Target, a LuxR-family regulatory protein from Enterobacteriaceae (possibly one domain of it): MQLFSEDAFFILGFKSLLVKINISEPESLILFDTGQDYIYVLDNNEIKHFIYSDPISAFILCRRTLMHRATELSIFSRLLCGWRFGRSRRRIPTTLTTSEALIIRMICLGISQKHIATQLHISEKTVSAHKLNALRKLRIKNVATFFTEYVAWYGLWKQYISMQPGDGFNIPQCSVLGRRNL
Starting binder, a 63-residue minibinder: MISAREFAEALARELGLSEREERILYEAAEDVLRKAEEEGIRPRFGDFGGSRIRREFRRRLRQ

Structure prediction before any mutation:
Amino acid sequence: MQLFSEDAFFILGFKSLLVKINISEPESLILFDTGQDYIYVLDNNEIKHFIYSDPISAFILCRRTLMHRATELSIFSRLLCGWRFGRSRRRIPTTLTTSEALIIRMICLGISQKHIATQLHISEKTVSAHKLNALRKLRIKNVATFFTEYVAWYGLWKQYISMQPGDGFNIPQCSVLGRRNL
Amino acid sequence: MISAREFAEALARELGLSEREERILYEAAEDVLRKAEEEGIRPRFGDFGGSRIRREFRRRLRQ
């Protein structure tokens, strides 16, 4: 199990809690602590296929389970037990459609919904519907929250990539949020 | 199990804290961990110890 976090307090507190859990840690389990209310629970066997994707695509297409910070340790222990059978027993949230992913990417690149509608030859109402469906599937309230989550996630994603075996490289570059502006 | 001393020393090293800041962190960690044990507070996945310790540390720094 690997924990990625920019919060040294959380890292050390979490390690001390793990000493109290008498359970083997799954090797494929990845935790991203974005500093928000939810922790991203990821499967390394799934997310490693996105290492060479642009970061926006990785963020919106990598499947995840969200675990609230206030979740009792017993519930987390059950997640670990289910992980040993090769997967969480929860259904992975619905994957974005091609249109939904494209529209979210265009929004992240700063393209207005009006221009998106023109470029894709669809109505602005359709663009808005795809956007709202994508946000719902990602369990993100609105576009502002999406950017907050993406910036925090991207910092951890870079750390994750840097720790992967040197299998190749191909630096992702299509990222509006590649700059640290915090 | 990690003690308040070990926690404070490890975190001070990682963050480059002054001796004053490390002492404040140690006292905050000790108080939070002791209170949690006395109150029987259930361990939580993402917030127990570390996040409460950070909040208490910041509070003491402002004094």

The LuxR family is best known for transcription regulators that bind DNA through a helix-turn-helix. The site here is a greasy surface with charges around it. On the target, Phe9, Phe10, Leu12, Phe14 and Leu17 lie on one helix, with Ile39 and Met67 nearby, a loop running from Arg69 to Glu72, and Asp7 and Lys20 as charged neighbors. In the starting model, the binder's Phe7, Leu11, Leu25, Ile53 and Phe57 covered target Phe9, while its Phe45 sat among target Phe14, Ile39, Met67, Thr71 and Phe76. All the structures are models, and each effect on binding comes from a computed interface score, not an experiment.

### Phenylalanine 48 to serine

Binder Phe48 sat in the loop before the last helix, its ring against target Leu17. The mutation put a small polar side chain there. If the binder took on phenylalanine 48 to serine, its engagement with the target would likely be greatly enhanced, so the mutation was kept. Ser48 still touched Leu17, added Gly13 and Phe14, and hydrogen-bonded to the backbone of Phe14. A small hydroxyl side chain probably suited this spot because it could pair with exposed backbone.

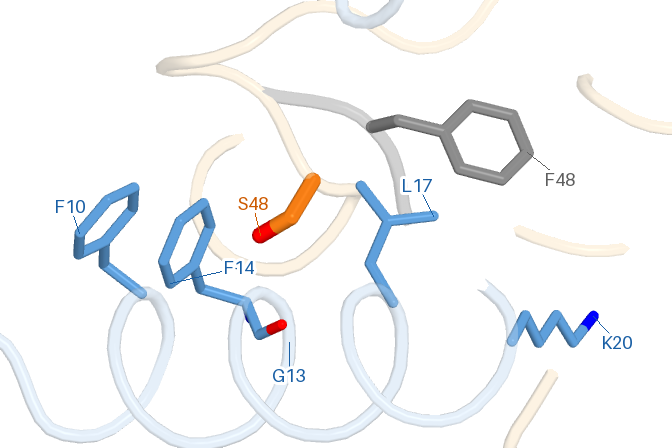
Phenylalanine 48 to serine, with the old side chain in gray, the new one in orange and target residues in blue, including Phe14 and Leu17. The close-ups each come from a single predicted structure, whose polar contacts are dashed; a bond that most other predictions lack is treated as absent in the text.

### Glycine 49 to phenylalanine

Gly49 opened the binder's last helix and had no steady contact with the target. The predicted affinity of the glycine 49 to phenylalanine variant, set against the incumbent, came out ahead, and Phe49 was carried forward. The new ring had no steady target contact either, so the contacts don't explain the gain.

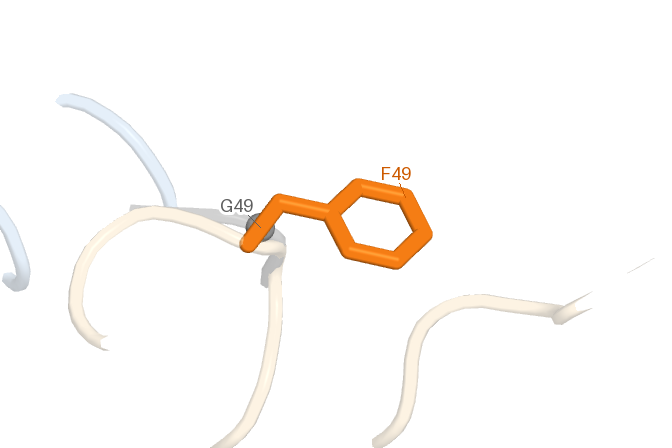
Glycine 49 to phenylalanine, with no target residue close enough to be drawn.

### Phenylalanine 45 to alanine

Binder Phe45 filled the greasy pocket formed by target Phe14, Leu31, Ile39, Met67, Thr71 and Phe76, and its backbone paired with that of Thr71. This mutation cut the side chain to a methyl group. According to the prediction, phenylalanine 45 to alanine made the binder far worse at holding the target, and Phe45 stayed. Ala45 kept the backbone pairing but touched only Phe76 in the pocket. Lost hydrophobic contact is the likely cause.

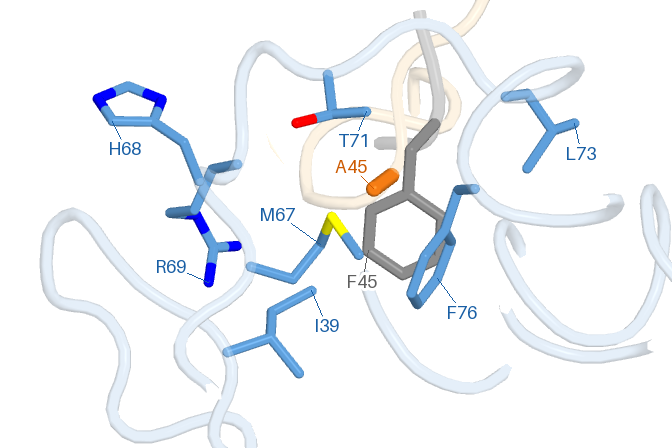
Phenylalanine 45 to alanine, near target Ile39, Met67, Thr71 and Phe76.

### Leucine 25 to methionine

Leu25, on the binder's second helix, packed against target Phe9. Now, when it came to leucine 25 to methionine, predicted binding to the target got worse, and the incumbent stood. Met25 still reached Phe9, and new hydrogen bonds to the target formed at Gly16, Arg54 and Arg58. However, Ile2 lost target Leu12 and Phe57 lost target Phe9, and that lost greasy contact may have outweighed the polar gains.

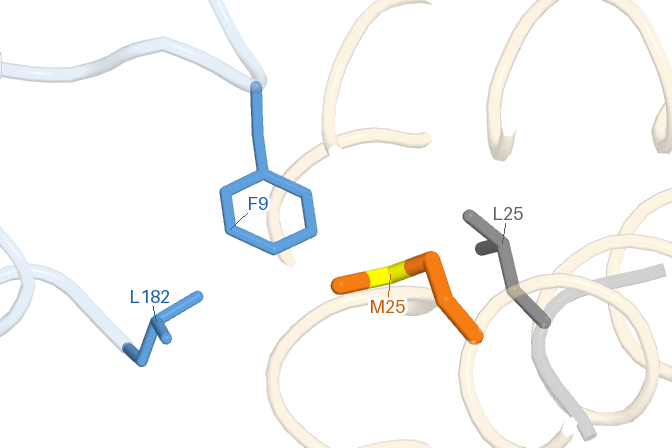
Leucine 25 to methionine, near target Phe9 and Leu182.

### Isoleucine 2 to valine, glutamate 14 to histidine, leucine 25 to isoleucine

Three mutations came together. Ile2, near the binder's start, touched target Leu12 and Ser16; Glu14 just brushed Ala8; Leu25 packed on Phe9. In terms of binding the target, the trio presumably made the binder inferior to the incumbent, so none was kept. Val2 kept Ser16 but lost Leu12, as a shorter side chain might. His14 gained contact with target Cys174, including a hydrogen bond to its backbone, and Ile25 held Phe9. Which mutation did the harm can't be separated.

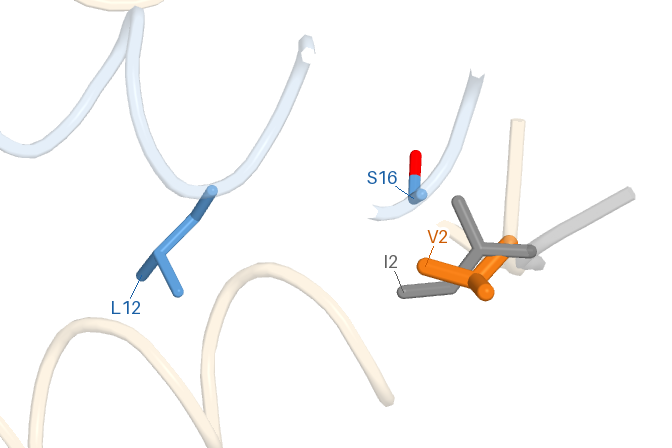
Isoleucine 2 to valine, near target Leu12 and Ser16.

### Aspartate 47 to isoleucine

Asp47, in the same loop as Ser48, only grazed target Arg69. Aspartate 47 to isoleucine left the binder a stronger one, by prediction, and became part of the incumbent. The binder shifted on the target, and Ile47 now packed against target Phe14, Met67, Thr71 and Phe76, with a backbone pairing to Thr71. Those were contacts Phe45 had made, and Phe45 no longer had a steady one. A greasy side chain presumably suits that pocket better than a charged one.

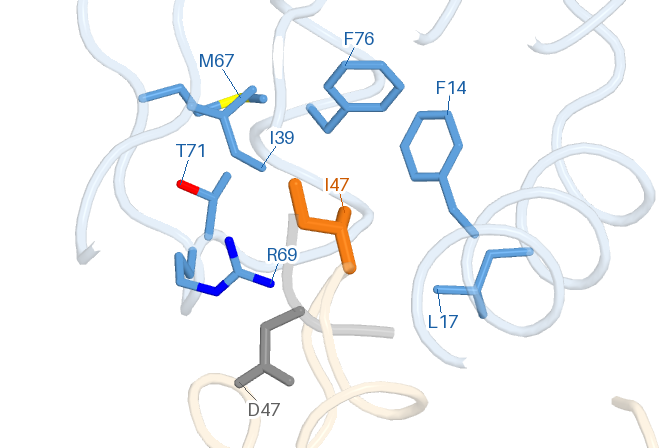
Aspartate 47 to isoleucine, with the old binder laid onto the new pose, near target Phe14, Met67, Thr71 and Phe76.

### Glycine 46 to asparagine

Gly46 lay in the loop beside Ile47, in light contact with target Leu17, Ala70, Thr71 and Glu72. If the binder took on glycine 46 to asparagine, its engagement with the target would likely be preserved, and the incumbent was left as it was. Asn46 packed on Ala70, and the backbone of Phe45 paired with that of target Leu73. Evidently these gains counted for little by themselves.

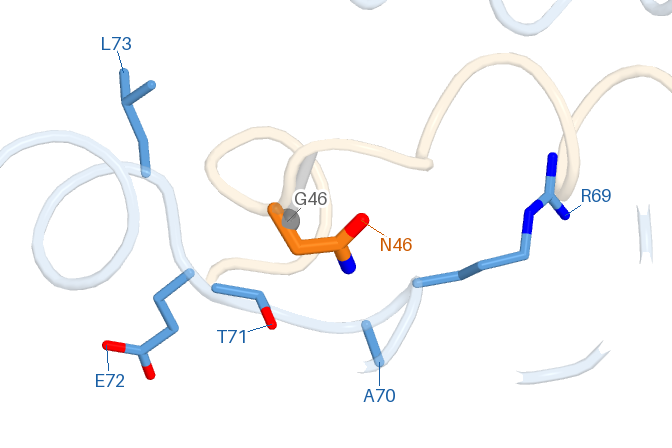
Glycine 46 to asparagine, near target Ala70, Thr71 and Glu72.

### Arginine 42 to glutamate, phenylalanine 45 to aspartate, glycine 46 to asparagine

Arg42 packed on target Glu72, Phe45 had no steady contact, and Gly46 touched its surroundings lightly. The predicted affinity of the triple variant, set against the incumbent, came out about even, so it was not adopted. Glu42 lost touch with Glu72, as expected between two negative charges. Asp45 paired with Leu73 through its backbone, and Asn46 packed on Ala70 and hydrogen-bonded to its backbone. Gains and losses may have cancelled.

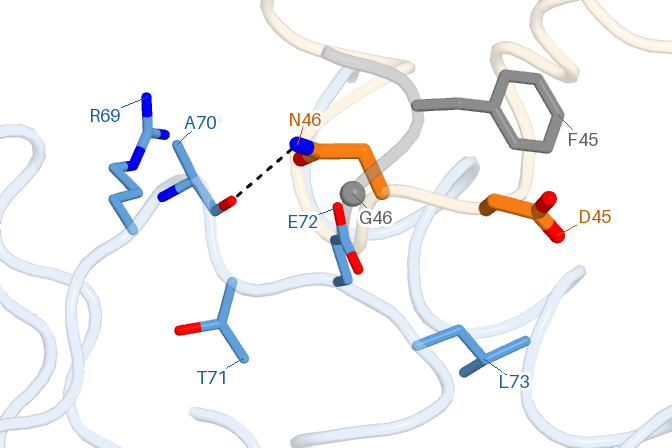
Glycine 46 to asparagine and phenylalanine 45 to aspartate, near target Ala70 and Leu73.

### Phenylalanine 45 to aspartate

This design tested Asp45 alone, again replacing a phenylalanine with no steady target contact. According to the prediction, phenylalanine 45 to aspartate made the binder worse at holding the target, and Phe45 stayed. Asp45 merely grazed target Ala70. With no partner for its charge, it probably had little to offer.

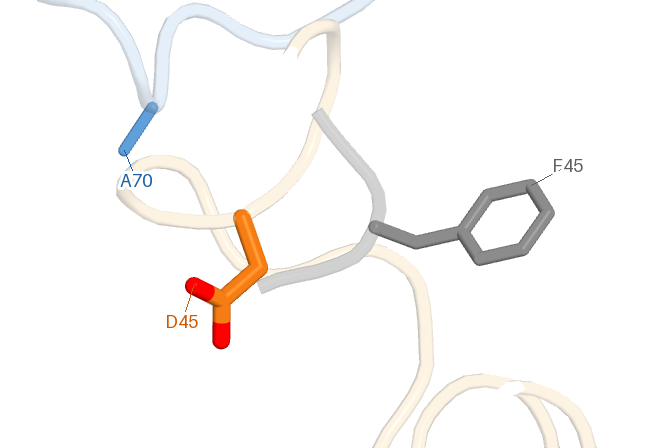
Phenylalanine 45 to aspartate, with the old binder laid onto the new pose, near target Ala70.

### Arginine 42 to histidine

Arg42 was still packed on target Glu72. Now, when it came to arginine 42 to histidine, predicted binding to the target stayed about where it was, and Arg42 was retained. His42 had no steady contact, which suggests that the arginine's touch on Glu72 was worth little in this pose.

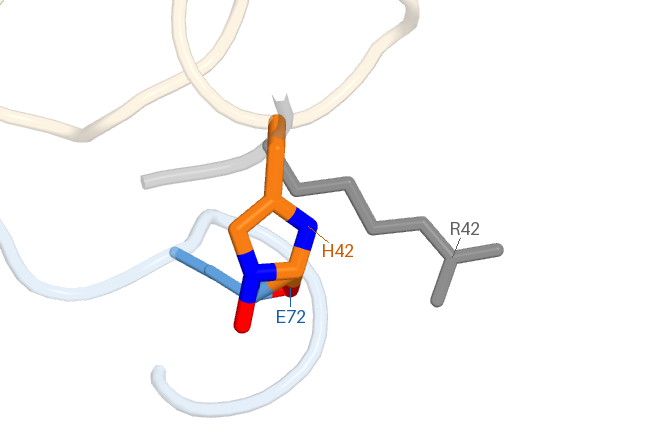
Arginine 42 to histidine, near target Glu72.

### Isoleucine 47 to threonine

Ile47 was holding the pocket of target Phe14, Met67, Thr71 and Phe76. In terms of binding the target, isoleucine 47 to threonine presumably made the binder far inferior to the incumbent, and Ile47 stayed. The pose shifted again, and Thr47 left the pocket for target Arg69. Threonine is smaller and more polar, so it probably couldn't replace the greasy contact.

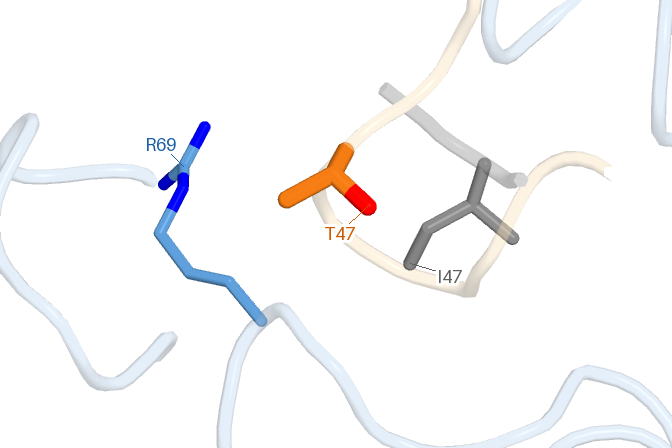
Isoleucine 47 to threonine, with the old binder laid onto the new pose, near target Arg69.

### Arginine 54 to tryptophan

Arg54, on the binder's last helix, formed a salt bridge with target Asp7 and lay against Phe9. Arginine 54 to tryptophan left the binder a much weaker one, by prediction, and was dropped. The model could not place this variant reliably, so its contacts explain nothing. One plausible factor is that tryptophan has no positive charge to offer Asp7.

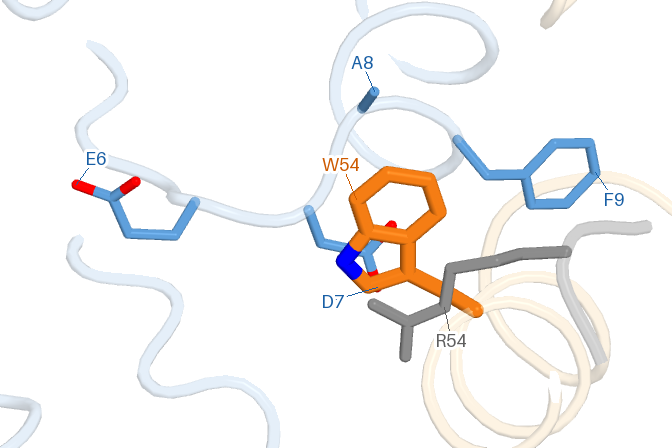
Arginine 54 to tryptophan, near target Asp7 and Phe9.

### Isoleucine 2 to threonine, arginine 42 to asparagine, arginine 54 to histidine

Ile2 packed on target Leu12 and Ser16, Arg42 on Glu72, and Arg54 on Asp7 and Phe9. If the binder took on these three mutations, its engagement with the target would likely be impaired, and the incumbent stood. Thr2 only skimmed Lys20, Asn42 touched nothing steadily, and His54 kept Phe9 and a hydrogen bond to Asp7. Lost greasy contact at position 2 may have contributed, but the three can't be told apart.

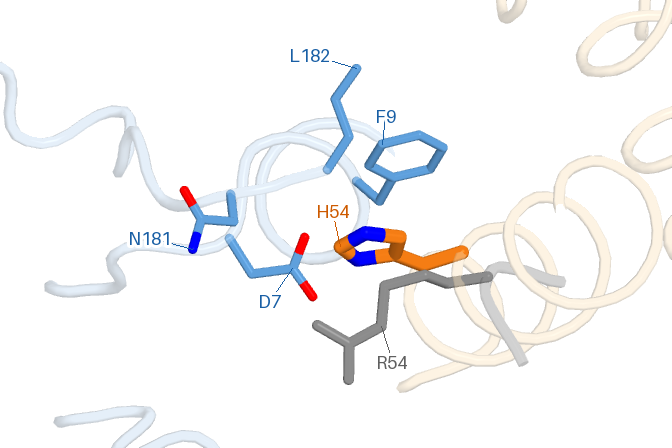
Arginine 54 to histidine, near target Asp7 and Phe9.

### Proline 43 to serine, phenylalanine 45 to aspartate, glycine 46 to asparagine

Pro43 and Gly46 made only light contact with the target, and Phe45 made none that was steady. The predicted affinity of this triple variant, set against the incumbent, came out ahead, and all three mutations were carried forward. Asp45 now formed a salt bridge with target Lys20 and a backbone pairing with Leu73, while Asn46 packed on Ala70 and hydrogen-bonded to its backbone. Ser43 touched nothing steadily. The opposite charges of Asp45 and Lys20 probably helped, though the credit belongs to the set.

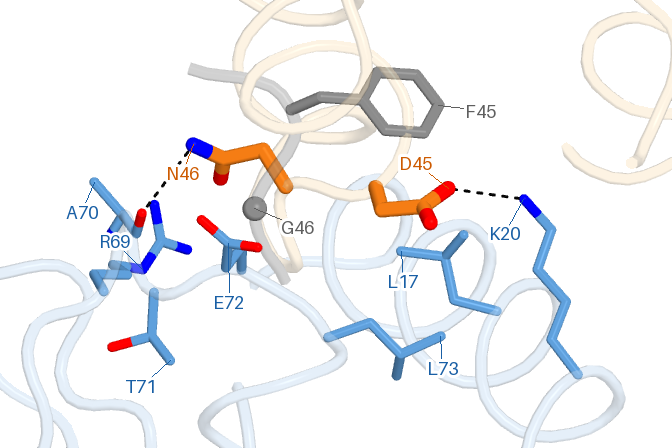
Glycine 46 to asparagine and phenylalanine 45 to aspartate, near target Lys20, Ala70 and Leu73.

### Glycine 16 to tyrosine

Gly16, in the loop between the binder's first two helices, hydrogen-bonded through its backbone to target Arg180. According to the prediction, glycine 16 to tyrosine made the binder no better or worse at holding the target, and Gly16 stayed. Tyr16 just brushed Arg179, and Glu21 lost its salt bridge with Arg180. The contacts alone would have suggested a loss, so they don't explain the result.

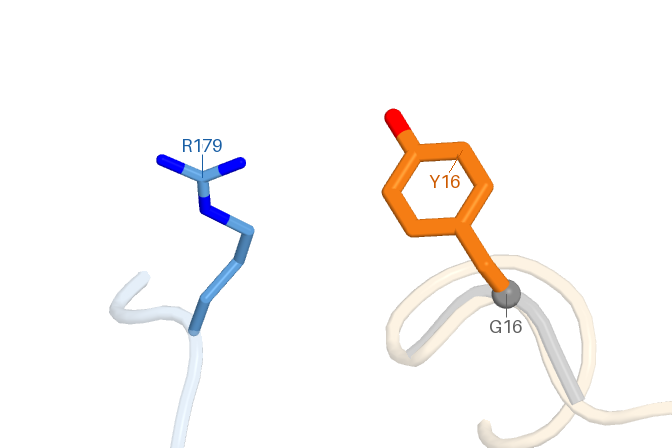
Glycine 16 to tyrosine, near target Arg179.

### The final design and what this target wants

The best design overall was the one with Ser43, Asp45, Asn46, Ile47, Ser48 and Phe49, predicted to bind far better than the start: MISAREFAEALARELGLSEREERILYEAAEDVLRKAEEEGIRSRDNISFGSRIRREFRRRLRQ

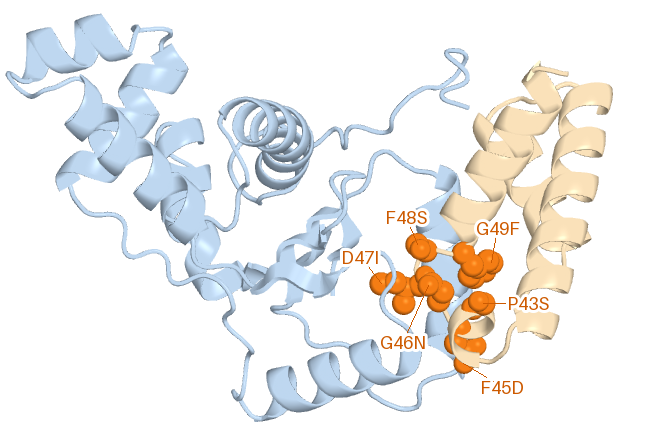
The whole final complex, with the target in pale blue, the binder in pale orange and the side chains that differ from the start as orange spheres.

The predictions favor a greasy side chain at position 47, set among target Phe14, Met67 and Thr71; aspartate and threonine both fared worse there. Next to it, they favor a small polar serine at 48 over phenylalanine. Phenylalanine is favored at 49, and in the final model it does pack on target Gly13 and Leu17.

Position 45 depends on context. Phenylalanine mattered when it filled the pocket, but once Ile47 had taken over, aspartate was favored only alongside Ser43 and Asn46. Asparagine at 46 was neutral alone.

Around target Phe9, the predictions favor keeping leucine at 25, and probably isoleucine at 2, though that residue was only changed in groups. Arginine is the safest choice at 54. Positions 42 and 16 look tolerant, since histidine and tyrosine respectively changed little. The things to avoid are polar side chains in the greasy pocket, tryptophan at 54, and an aspartate at 45 without its companions.